# Designing a minibinder for a Chloroflexota cupin

The target is a cupin domain-containing protein from Chloroflexota.

Target sequence, possibly a single domain: MSIVVVGPEDGEQAGGGPIRCRIIEDGSHTEHRLGLIEVVVPPGPAMPPQHIHHKFEEIFIVTKGRLRFTSGDESVDVAAGSCVTVPLGTAHTFSNPFDEPATFINTLTPDLYVEYFRDLGRLPVDEKGLLSPADIGRTMARYHTEVVRSAT

Starting binder: MDDEELRDLFKSLYEIYEKYKDDPGIYEILSVVLYEIAANYVSNNENAKILFEEFIEKVSKGNKDFYKMFLII

Structure prediction before any mutation:
């Protein structure tokens, strides 16, 4: 079959420590124009800082539950079926301040950031199974991703 | 920042976390502060790395999803 099919229980499990995703399309079938991952976001208020990707665009397609997306000083809550486009160079983050797990599929154009999750899986973990924040930061920088620093 | 100042910093951060942990807004603030500490101190200071990792572990015992702070996507 010349088309490629990845079922809902298939794909590559990637990431390091507690940072996990399912790689649906790593870009090898798209001449590296497009990658596709799935992420489950547990409920709770913890969230990453706002960050910027300088070398790829993202679309978040929420497939289960609800998520809050924040860009700058504006936030929006979105439900399953929603699509959130993050243009190149746009600060963003997300959280799940609700009561149930949420899931999104994330498109990556080009596929660069798929390898970030694979690289996280190659990092050493401590006795508790946790990644070093410094190692995460160095890995993230190789993929042209930076946390937004506060305006002065 | 010397070792004593770093220790006081993490002690203060933990006290702030404990006081405000039921307010969803504290997590956005903590995400920024923790990133700045990691960027400015942890990579170049072994004591800061130890204190940072102890802080993360201590909070994570009481907050299972705390590691979402590092889910940069």
């Amino acid at each position: 079959m010349s088309i490629v099919v990845v079922g809902p229980e298939d794909g590559e499990q990637a990431g390091g420590g507690p940072i996990r995703c399912r790689i649906i399309e790593d870009g090898s079938h798209t001449e590296h124009r497009l990658g596709l991952i799935e992420v489950v976001v547990p409920p709770g208020p913890a969230m990453p800082p706002q960050h910027i990707h300088h070398k790829f665009e993202e679309i978040f397609i929420v497939t289960k539950g609800r998520l809050r997306f924040t860009s700058g000083d504006e936030s929006v809550d979105v439900a399953a079926g929603s699509c959130v486009t993050v243009p190149l160079g746009t600060a963003h983050t997300f959280s799940n301040p609700f009561d149930e797990p949420a899931t999104f599929i994330n498109t990556l154009t080009p596929d660069l950031y798929v390898e970030y999750f694979r690289d996280l899986g190659r990092l050493p973990v401590d006795e508790k199974g946790l990644l070093s924040p410094a190692d995460i930061g160095r890995t993230m920088a190789r993929y042209h991703t930076e946390v937004v620093r506060s305006a002065t | 920042m010397d070792d004593e100042e770093l220790r006081d910093l993490f002690k203060s951060l933990y006290e702030i976390y404990e006081k405000y942990k039921d307010d969803p807004g504290i997590y956005e603030i903590l995400s920024v502060v923790l990133y700045e500490i990691a960027a400015n101190y942890v990579s170049n200071n072994e004591n800061a790395k130890i204190l940072f990792e102890e802080f993360i572990e201590k909070v994570s015992k009481g907050n299972k999803d705390f590691y979402k702070m590092f889910l940069i996507i």

Every structure here is a prediction, and every verdict on binding is computed from those structures rather than measured.

## Helix 3 and the binder's tail

The binder's Glu53, on helix 3, has no steady target contact, while its Met69, on helix 4, rests on the target's Ala46. Is binding preserved if we change Glu53 to Asp and Met69 to Lys?

Preserved and improved, the prediction says, so this candidate becomes the working design. Asp53 hydrogen-bonds to the target's Ser132 and Ala134 backbone, while Lys69 grazes target Pro49. The binder shifts: its Tyr27 and Ser31 lose their packing, and its Val42 and Lys49 engage target Arg138 and Asp135, respectively. A short carboxylate plausibly suits the start of a target helix, though either change could be responsible.

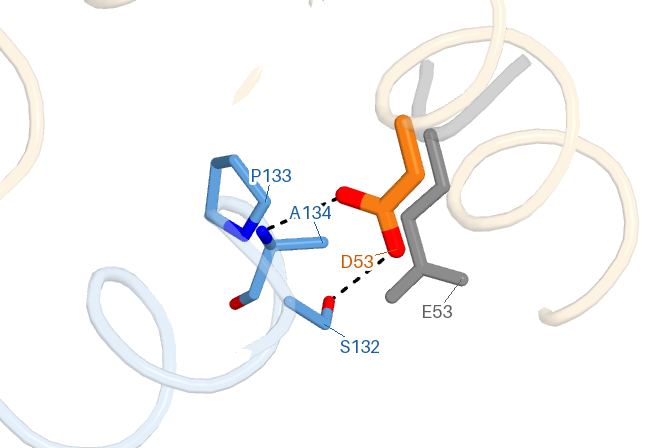
Glu53 to Asp, with the old binder laid onto the new pose: old side chain gray, new orange, and target Ser132, Pro133 and Ala134 blue. The close-ups each come from a single predicted structure, whose polar contacts are dashed; the text counts only contacts that most of the models share.

The binder's Val42, in a loop, makes a backbone hydrogen bond to target Arg138, and its Leu71, in the tail, lies against target Pro18 and Ile19. What would you expect from Val42 to Ser with Leu71 to Met?

Expect much weaker binding. No reliable pose emerges, so contacts cannot explain the loss, and the working design stands.

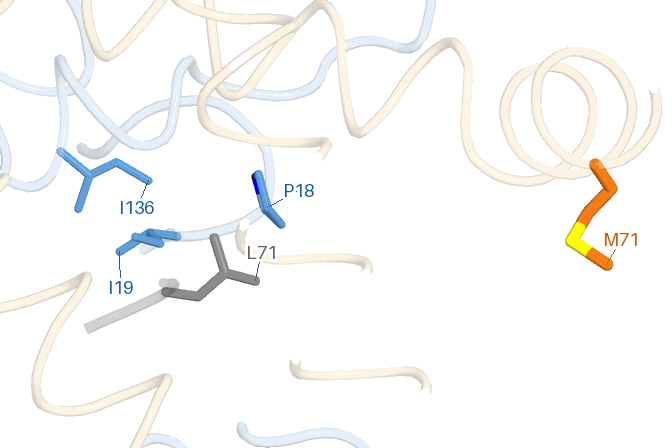
Leu71 to Met, overlaid on the earlier pose, beside target Pro18, Ile19 and Ile136.

Now pair Leu71 to Met with Glu57 to Lys, at a helix 3 position lacking steady target contact. Is binding up, down or flat?

Up, by a large predicted margin, and both changes carry forward. Lys57 forms a salt bridge with the target's Glu127, while Met71 keeps leucine's partners. The new charge pair is the tempting explanation, although it is not tested alone. Methionine is evidently acceptable here, which casts suspicion on the previous candidate's Ser42.

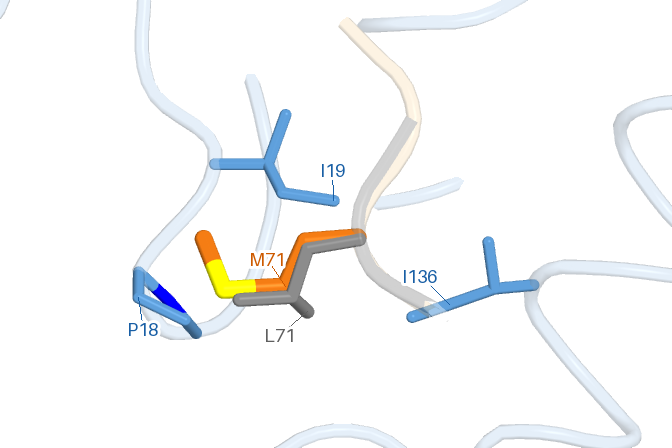
Leu71 to Met beside target Pro18, Ile19 and Ile136.

## Helices 2 and 4

On helix 2, the binder's Ala39 just brushes target Arg149. On helix 4, its Tyr67 sits against target Leu130 and Pro133 and hydrogen-bonds to the Leu131 backbone. Would Ala39 to Glu with Tyr67 to Phe make a stronger or weaker binder?

Far weaker, by prediction, with no trustworthy placement on the target. Phenylalanine lacks tyrosine's hydroxyl, so a missing hydrogen bond may contribute, as may the larger, charged Glu39.

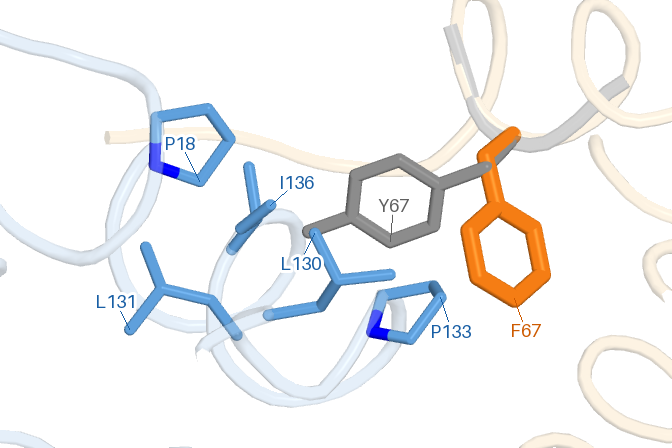
Tyr67 to Phe, overlaid on the earlier pose, near target Leu130, Leu131 and Pro133.

The binder's Val32 skims target Ser150, and its Lys68 leans on target Ala46. Does binding survive Val32 to Ala and Lys68 to Met?

It survives and is predicted to improve, so both changes join the working design. Ala32 has no steady contact, and Met68 stays on target Ala46. Elsewhere, binder Ala39 settles against target Arg149, and binder Val42 against target Ala134. Methionine may suit a nonpolar neighbor better than lysine does, or the smaller Ala32 may let helix 2 sit closer.

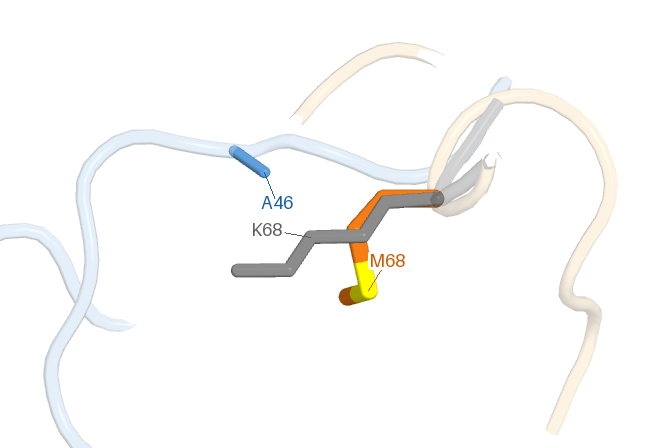
Lys68 to Met beside target Ala46.

## The loop between helices 2 and 3

The binder's Val42 now touches target Ala134 as well as bonding to Arg138, while its Ala38 has no regular partner on the target. What should we expect from Ala38 to Gly with Val42 to Ser?

Expect weaker binding, likely. Gly38 still makes no steady contact, and Ser42 keeps the backbone bond but loses the packing. That suggests valine's nonpolar side chain is useful, though glycine could also loosen helix 2.

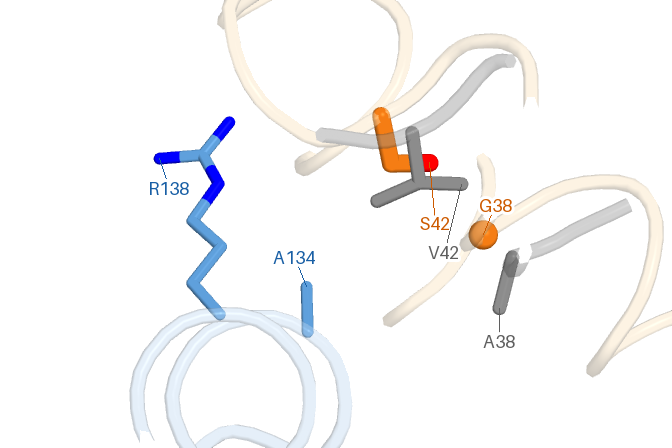
Val42 to Ser and Ala38 to Gly, with target Ala134 and Arg138.

Next door, the backbone of binder Ser43 also bonds to target Arg138, and on helix 3, Phe52 covers target Pro133 and Ala134. Up, down or flat after Ser43 to Glu and Phe52 to Val?

Down sharply, in the model. Glu43 lies against target Arg138 and forms a salt bridge with Arg142, while Val52 reaches only target Ala134. Helix 2 gains some packing and loses some, and binder Val42 and Glu46 lose their hydrogen bond and salt bridge to target Arg138. The new contacts apparently cannot repay what is lost.

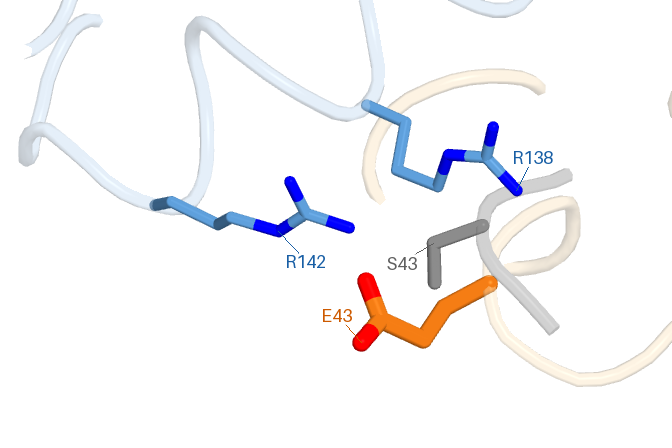
Ser43 to Glu near target Arg138 and Arg142, with the old binder laid onto the new pose.

The binder's Ile56 rests on target Pro133, beside the Ala134 that binder Val42 touches. With Val42 to Ser and Ile56 to Ala, would you call the result stronger or weaker?

Much weaker is the prediction, and the pose is uncertain. Both changes remove nonpolar bulk from the same patch, a plausible cause. Ser42 has now fared badly with different companions, though never alone.

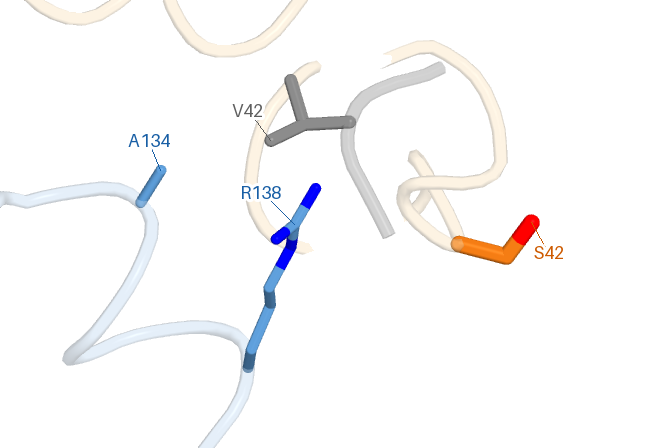
Val42 to Ser, overlaid on the earlier pose, beside target Ala134 and Arg138.

## Around the target's Pro133 and Arg138

The binder's Asp53 hydrogen-bonds to target Ser132 and Ala134, and its Tyr67 holds the target's Leu130, Leu131 and Pro133. Is binding preserved with Asp53 to Phe and Tyr67 to Arg?

No, predicted binding is greatly reduced, and no dependable complex appears. Phenylalanine cannot supply aspartate's hydrogen bonds, and arginine brings charge to a largely nonpolar patch. Either could be costly.

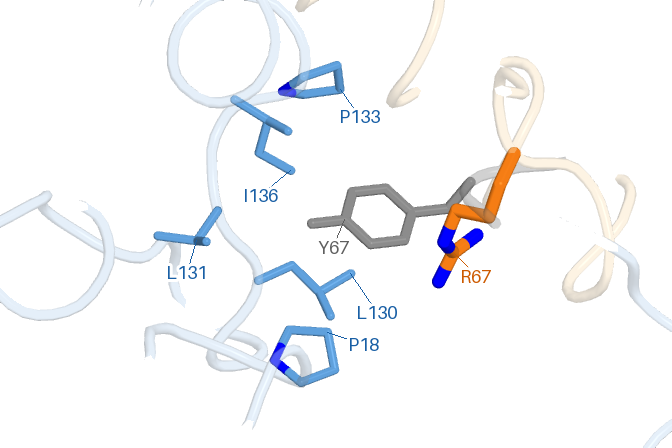
Tyr67 to Arg, overlaid on the earlier pose, near target Leu130, Leu131 and Pro133.

The binder's Glu36 forms a salt bridge with target Arg149 and touches Ala151. What would you expect from Glu36 to Lys, together with Tyr67 to Asn at the target's Leu130 and Pro133?

Expect far weaker binding. The model cannot place this candidate with confidence. Lysine probably repels the target's arginine, while asparagine can hydrogen-bond but lacks tyrosine's reach and ring.

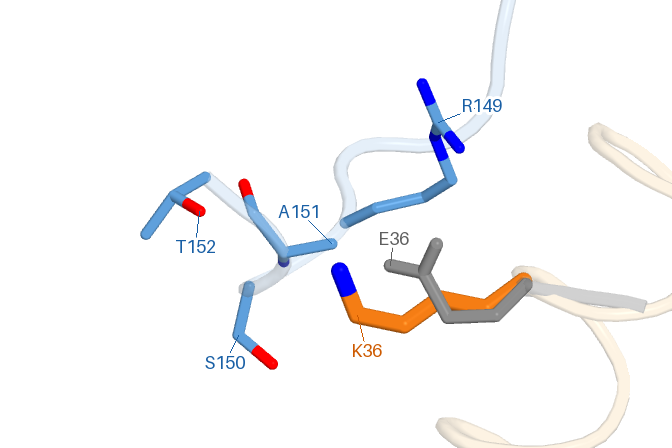
Glu36 to Lys, overlaid on the earlier pose, near target Arg149 and Ala151.

Return to binder Phe52, lying over target Pro133 and Ala134, and binder Lys69, grazing target Pro49. Does binding go up, go down or stay flat after Phe52 to Ala and Lys69 to Arg?

Down, and the computed drop is large. Ala52 loses steady contact, and Arg69 only skims target Met47, Pro48 and Pro49. Despite some new packing elsewhere, binder Ser43 and Lys49 lose hydrogen bonds. As with valine at position 52, a smaller side chain gives up target Pro133, suggesting that the ring helps seat helix 3.

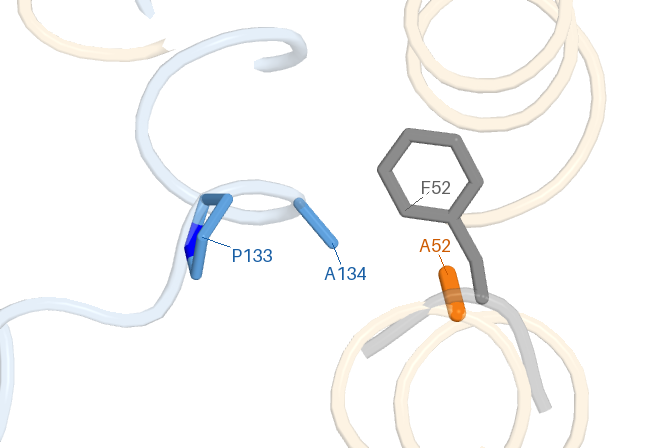
Phe52 to Ala beside target Pro133 and Ala134.

The binder's Glu46 makes a salt bridge with target Arg138. Stronger or weaker, if we change Glu46 to Gln and also Lys69 to Gln, at the fringe of target Pro49?

Considerably weaker, as modelled. Gln46 hardly reaches target Arg138, and Gln69 brushes target Met47 and Pro49. Binder Ala39, Val42 and Lys49 also lose contacts. Removing the salt bridge seems the likelier cause, though the changes are not separated.

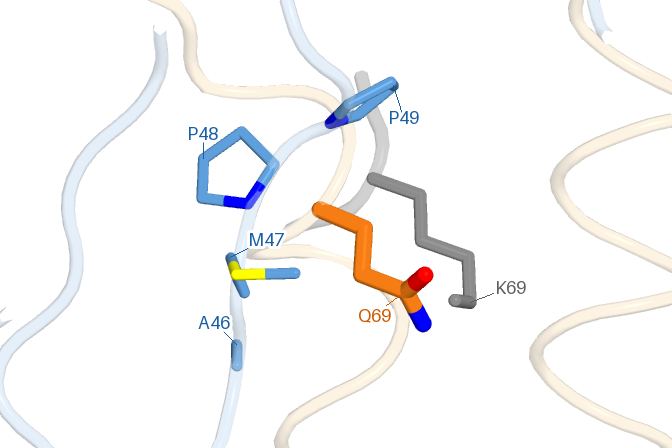
Lys69 to Gln near target Met47, Pro48 and Pro49.

Consider again binder Ser43, bonded to target Arg138, and binder Tyr67, fitted against target Leu130 and Pro133. Does binding hold up under Ser43 to Glu and Tyr67 to Trp?

No, it falls steeply in the prediction, leaving no convincing pose. Tryptophan is aromatic, but its bulk and differently placed hydrogen-bond donor may fit poorly. Glu43, also present in an earlier losing candidate, may share the blame.

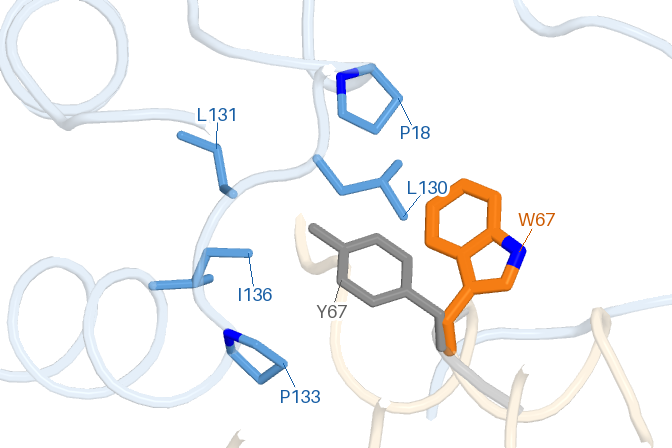
Tyr67 to Trp near target Leu130, Leu131 and Pro133.

The binder's small Ala39 sits against target Arg149. What do you expect from Ala39 to Tyr, with Tyr67 to Ile replacing the ring on target Leu130 and Pro133?

Expect a large loss of binding, again without a reliable structure. Isoleucine is nonpolar but cannot make tyrosine's side-chain hydrogen bond, and a bulky Tyr39 might crowd the target's arginine.

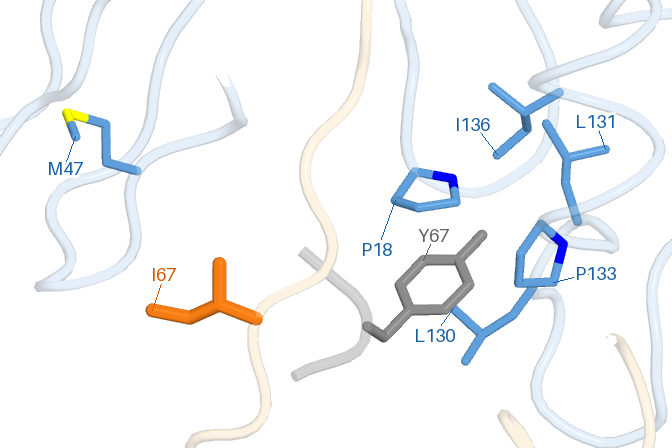
Tyr67 to Ile, overlaid on the earlier pose, near target Leu130, Leu131 and Pro133.

## The salt bridges and their neighbors

The binder's Lys57 pairs with target Glu127, and its Met68 rests on target Ala46. Up, down or flat for Lys57 to Tyr with Met68 to Trp?

Well down, by prediction. Tyr57 trades the salt bridge for a hydrogen bond to the target's Leu131 backbone and contact with Pro133. Trp68 moves onto target Pro18, which binder Met71 no longer touches. Lost charge pairing and crowding by tryptophan are both plausible reasons.

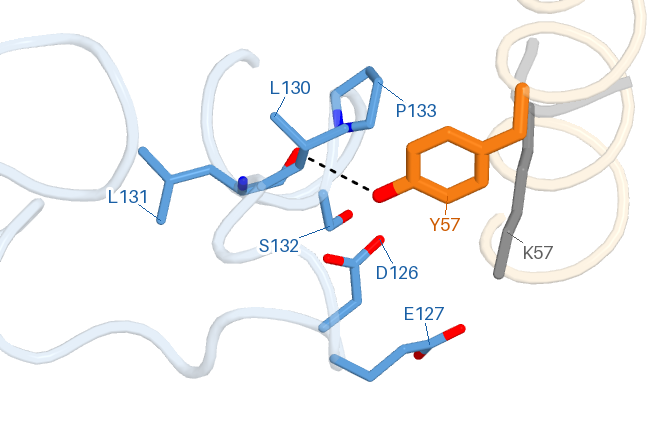
Lys57 to Tyr near target Glu127, Leu131 and Pro133.

The binder's Tyr35 spans target Pro49, Val147 and Arg149. Would Tyr35 to His, with Lys57 to Arg at the bridge to target Glu127, give a stronger or weaker binder?

Neither: predicted binding is comparable, and the working design stays. His35 keeps only target Val147, while Arg57 pairs with target Asp126. Either positive side chain seems able to serve this acidic loop, although a gain from one change could hide a loss from the other.

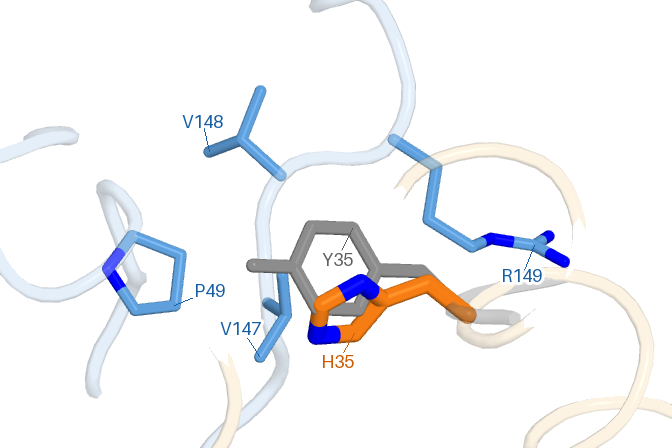
Tyr35 to His beside target Pro49, Val147 and Arg149.

Binder Glu36 pairs with target Arg149 and touches Ala151, while binder Asp65 lies against target Ala46. Is binding preserved after Glu36 to Gln and Asp65 to Glu?

No, the model has it reduced. Gln36 still touches target Arg149 but loses the salt bridge and the Ala151 contact, and Glu65 shifts to target Pro45. Together with the lysine candidate, this suggests that position 36 prefers negative charge.

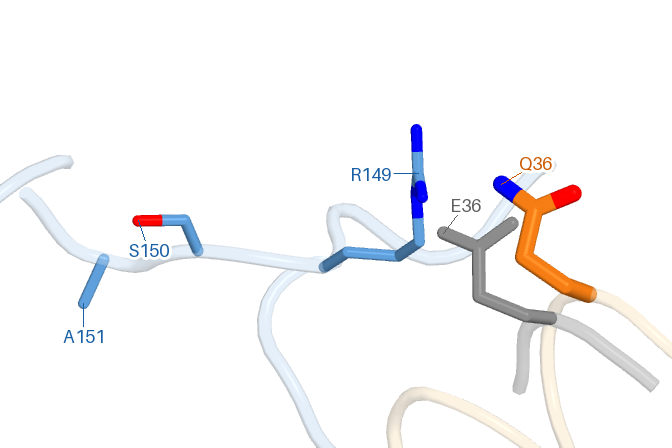
Glu36 to Gln beside target Arg149, Ser150 and Ala151.

Take binder Glu46, paired with target Arg138, and binder Tyr67, bonded to the target's Leu131 backbone. What would you expect from Glu46 to Asn and Tyr67 to Leu?

Expect much weaker binding. There is no secure pose to inspect, but asparagine lacks the charge and leucine lacks the ring and hydroxyl, so both interactions presumably suffer.

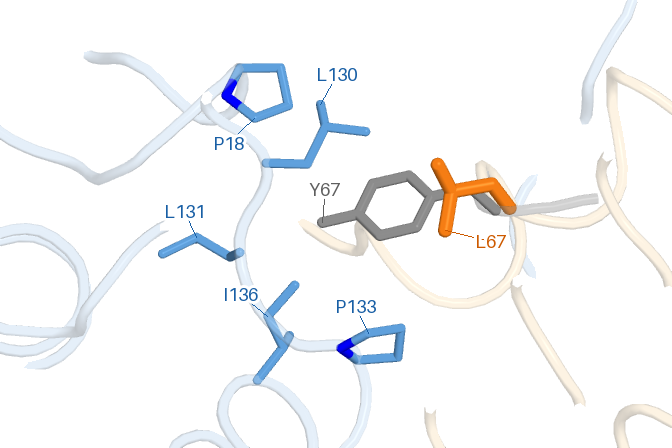
Tyr67 to Leu near target Leu130, Leu131 and Pro133.

## The whole interface

The best design carries Glu53 to Asp, Met69 to Lys, Glu57 to Lys, Leu71 to Met, Val32 to Ala and Lys68 to Met. It is predicted to bind far better than the starting binder, with a confidently modelled interface.

Its sequence: MDDEELRDLFKSLYEIYEKYKDDPGIYEILSAVLYEIAANYVSNNENAKILFDEFIKKVSKGNKDFYMKFMII

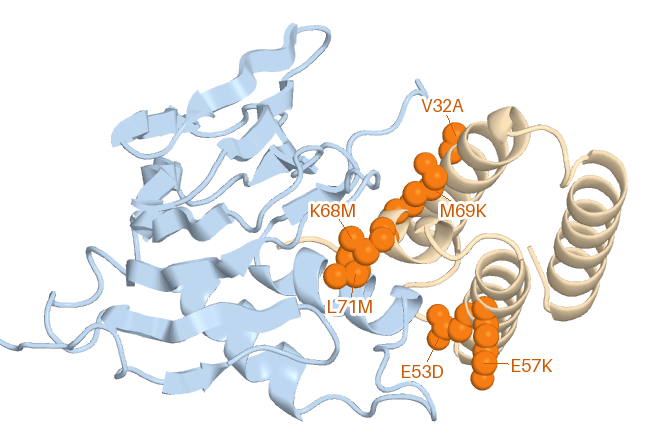
The final complex, with the target pale blue, the binder pale orange and side chains that differ from the start as orange spheres.

So what does this target want? The predictions favor nonpolar cover over its Pro133 and Ala134, supplied by binder Val42, Phe52, Ile56, Tyr67 and Phe70, with a short hydrogen-bond acceptor, Asp53, alongside. They also favor complementary charges: binder glutamates at 36 and 46 facing target Arg149 and Arg138, binder Lys49 facing target Asp135, and lysine or arginine at 57 facing target Glu127 or Asp126.

The favored design also places methionines at 68, on target Ala46, and at 71, on target Pro18 and Ile19. Its Ile72 and Ile73 fit against a largely nonpolar surface that includes target Met140, Phe94 and Phe117, though no candidate tests them. Binder position 35 appears to accept tyrosine or histidine.

The predictions disfavor shrinking binder Phe52 or Ile56, putting serine at 42 or glutamate at 43, and removing the matched charges at 36, 46 or 57. Because the changes come in pairs, each preference remains an inference. The most consistent one is to keep Tyr67, with both its ring and its hydroxyl, since every candidate that replaces it is predicted to bind far more weakly.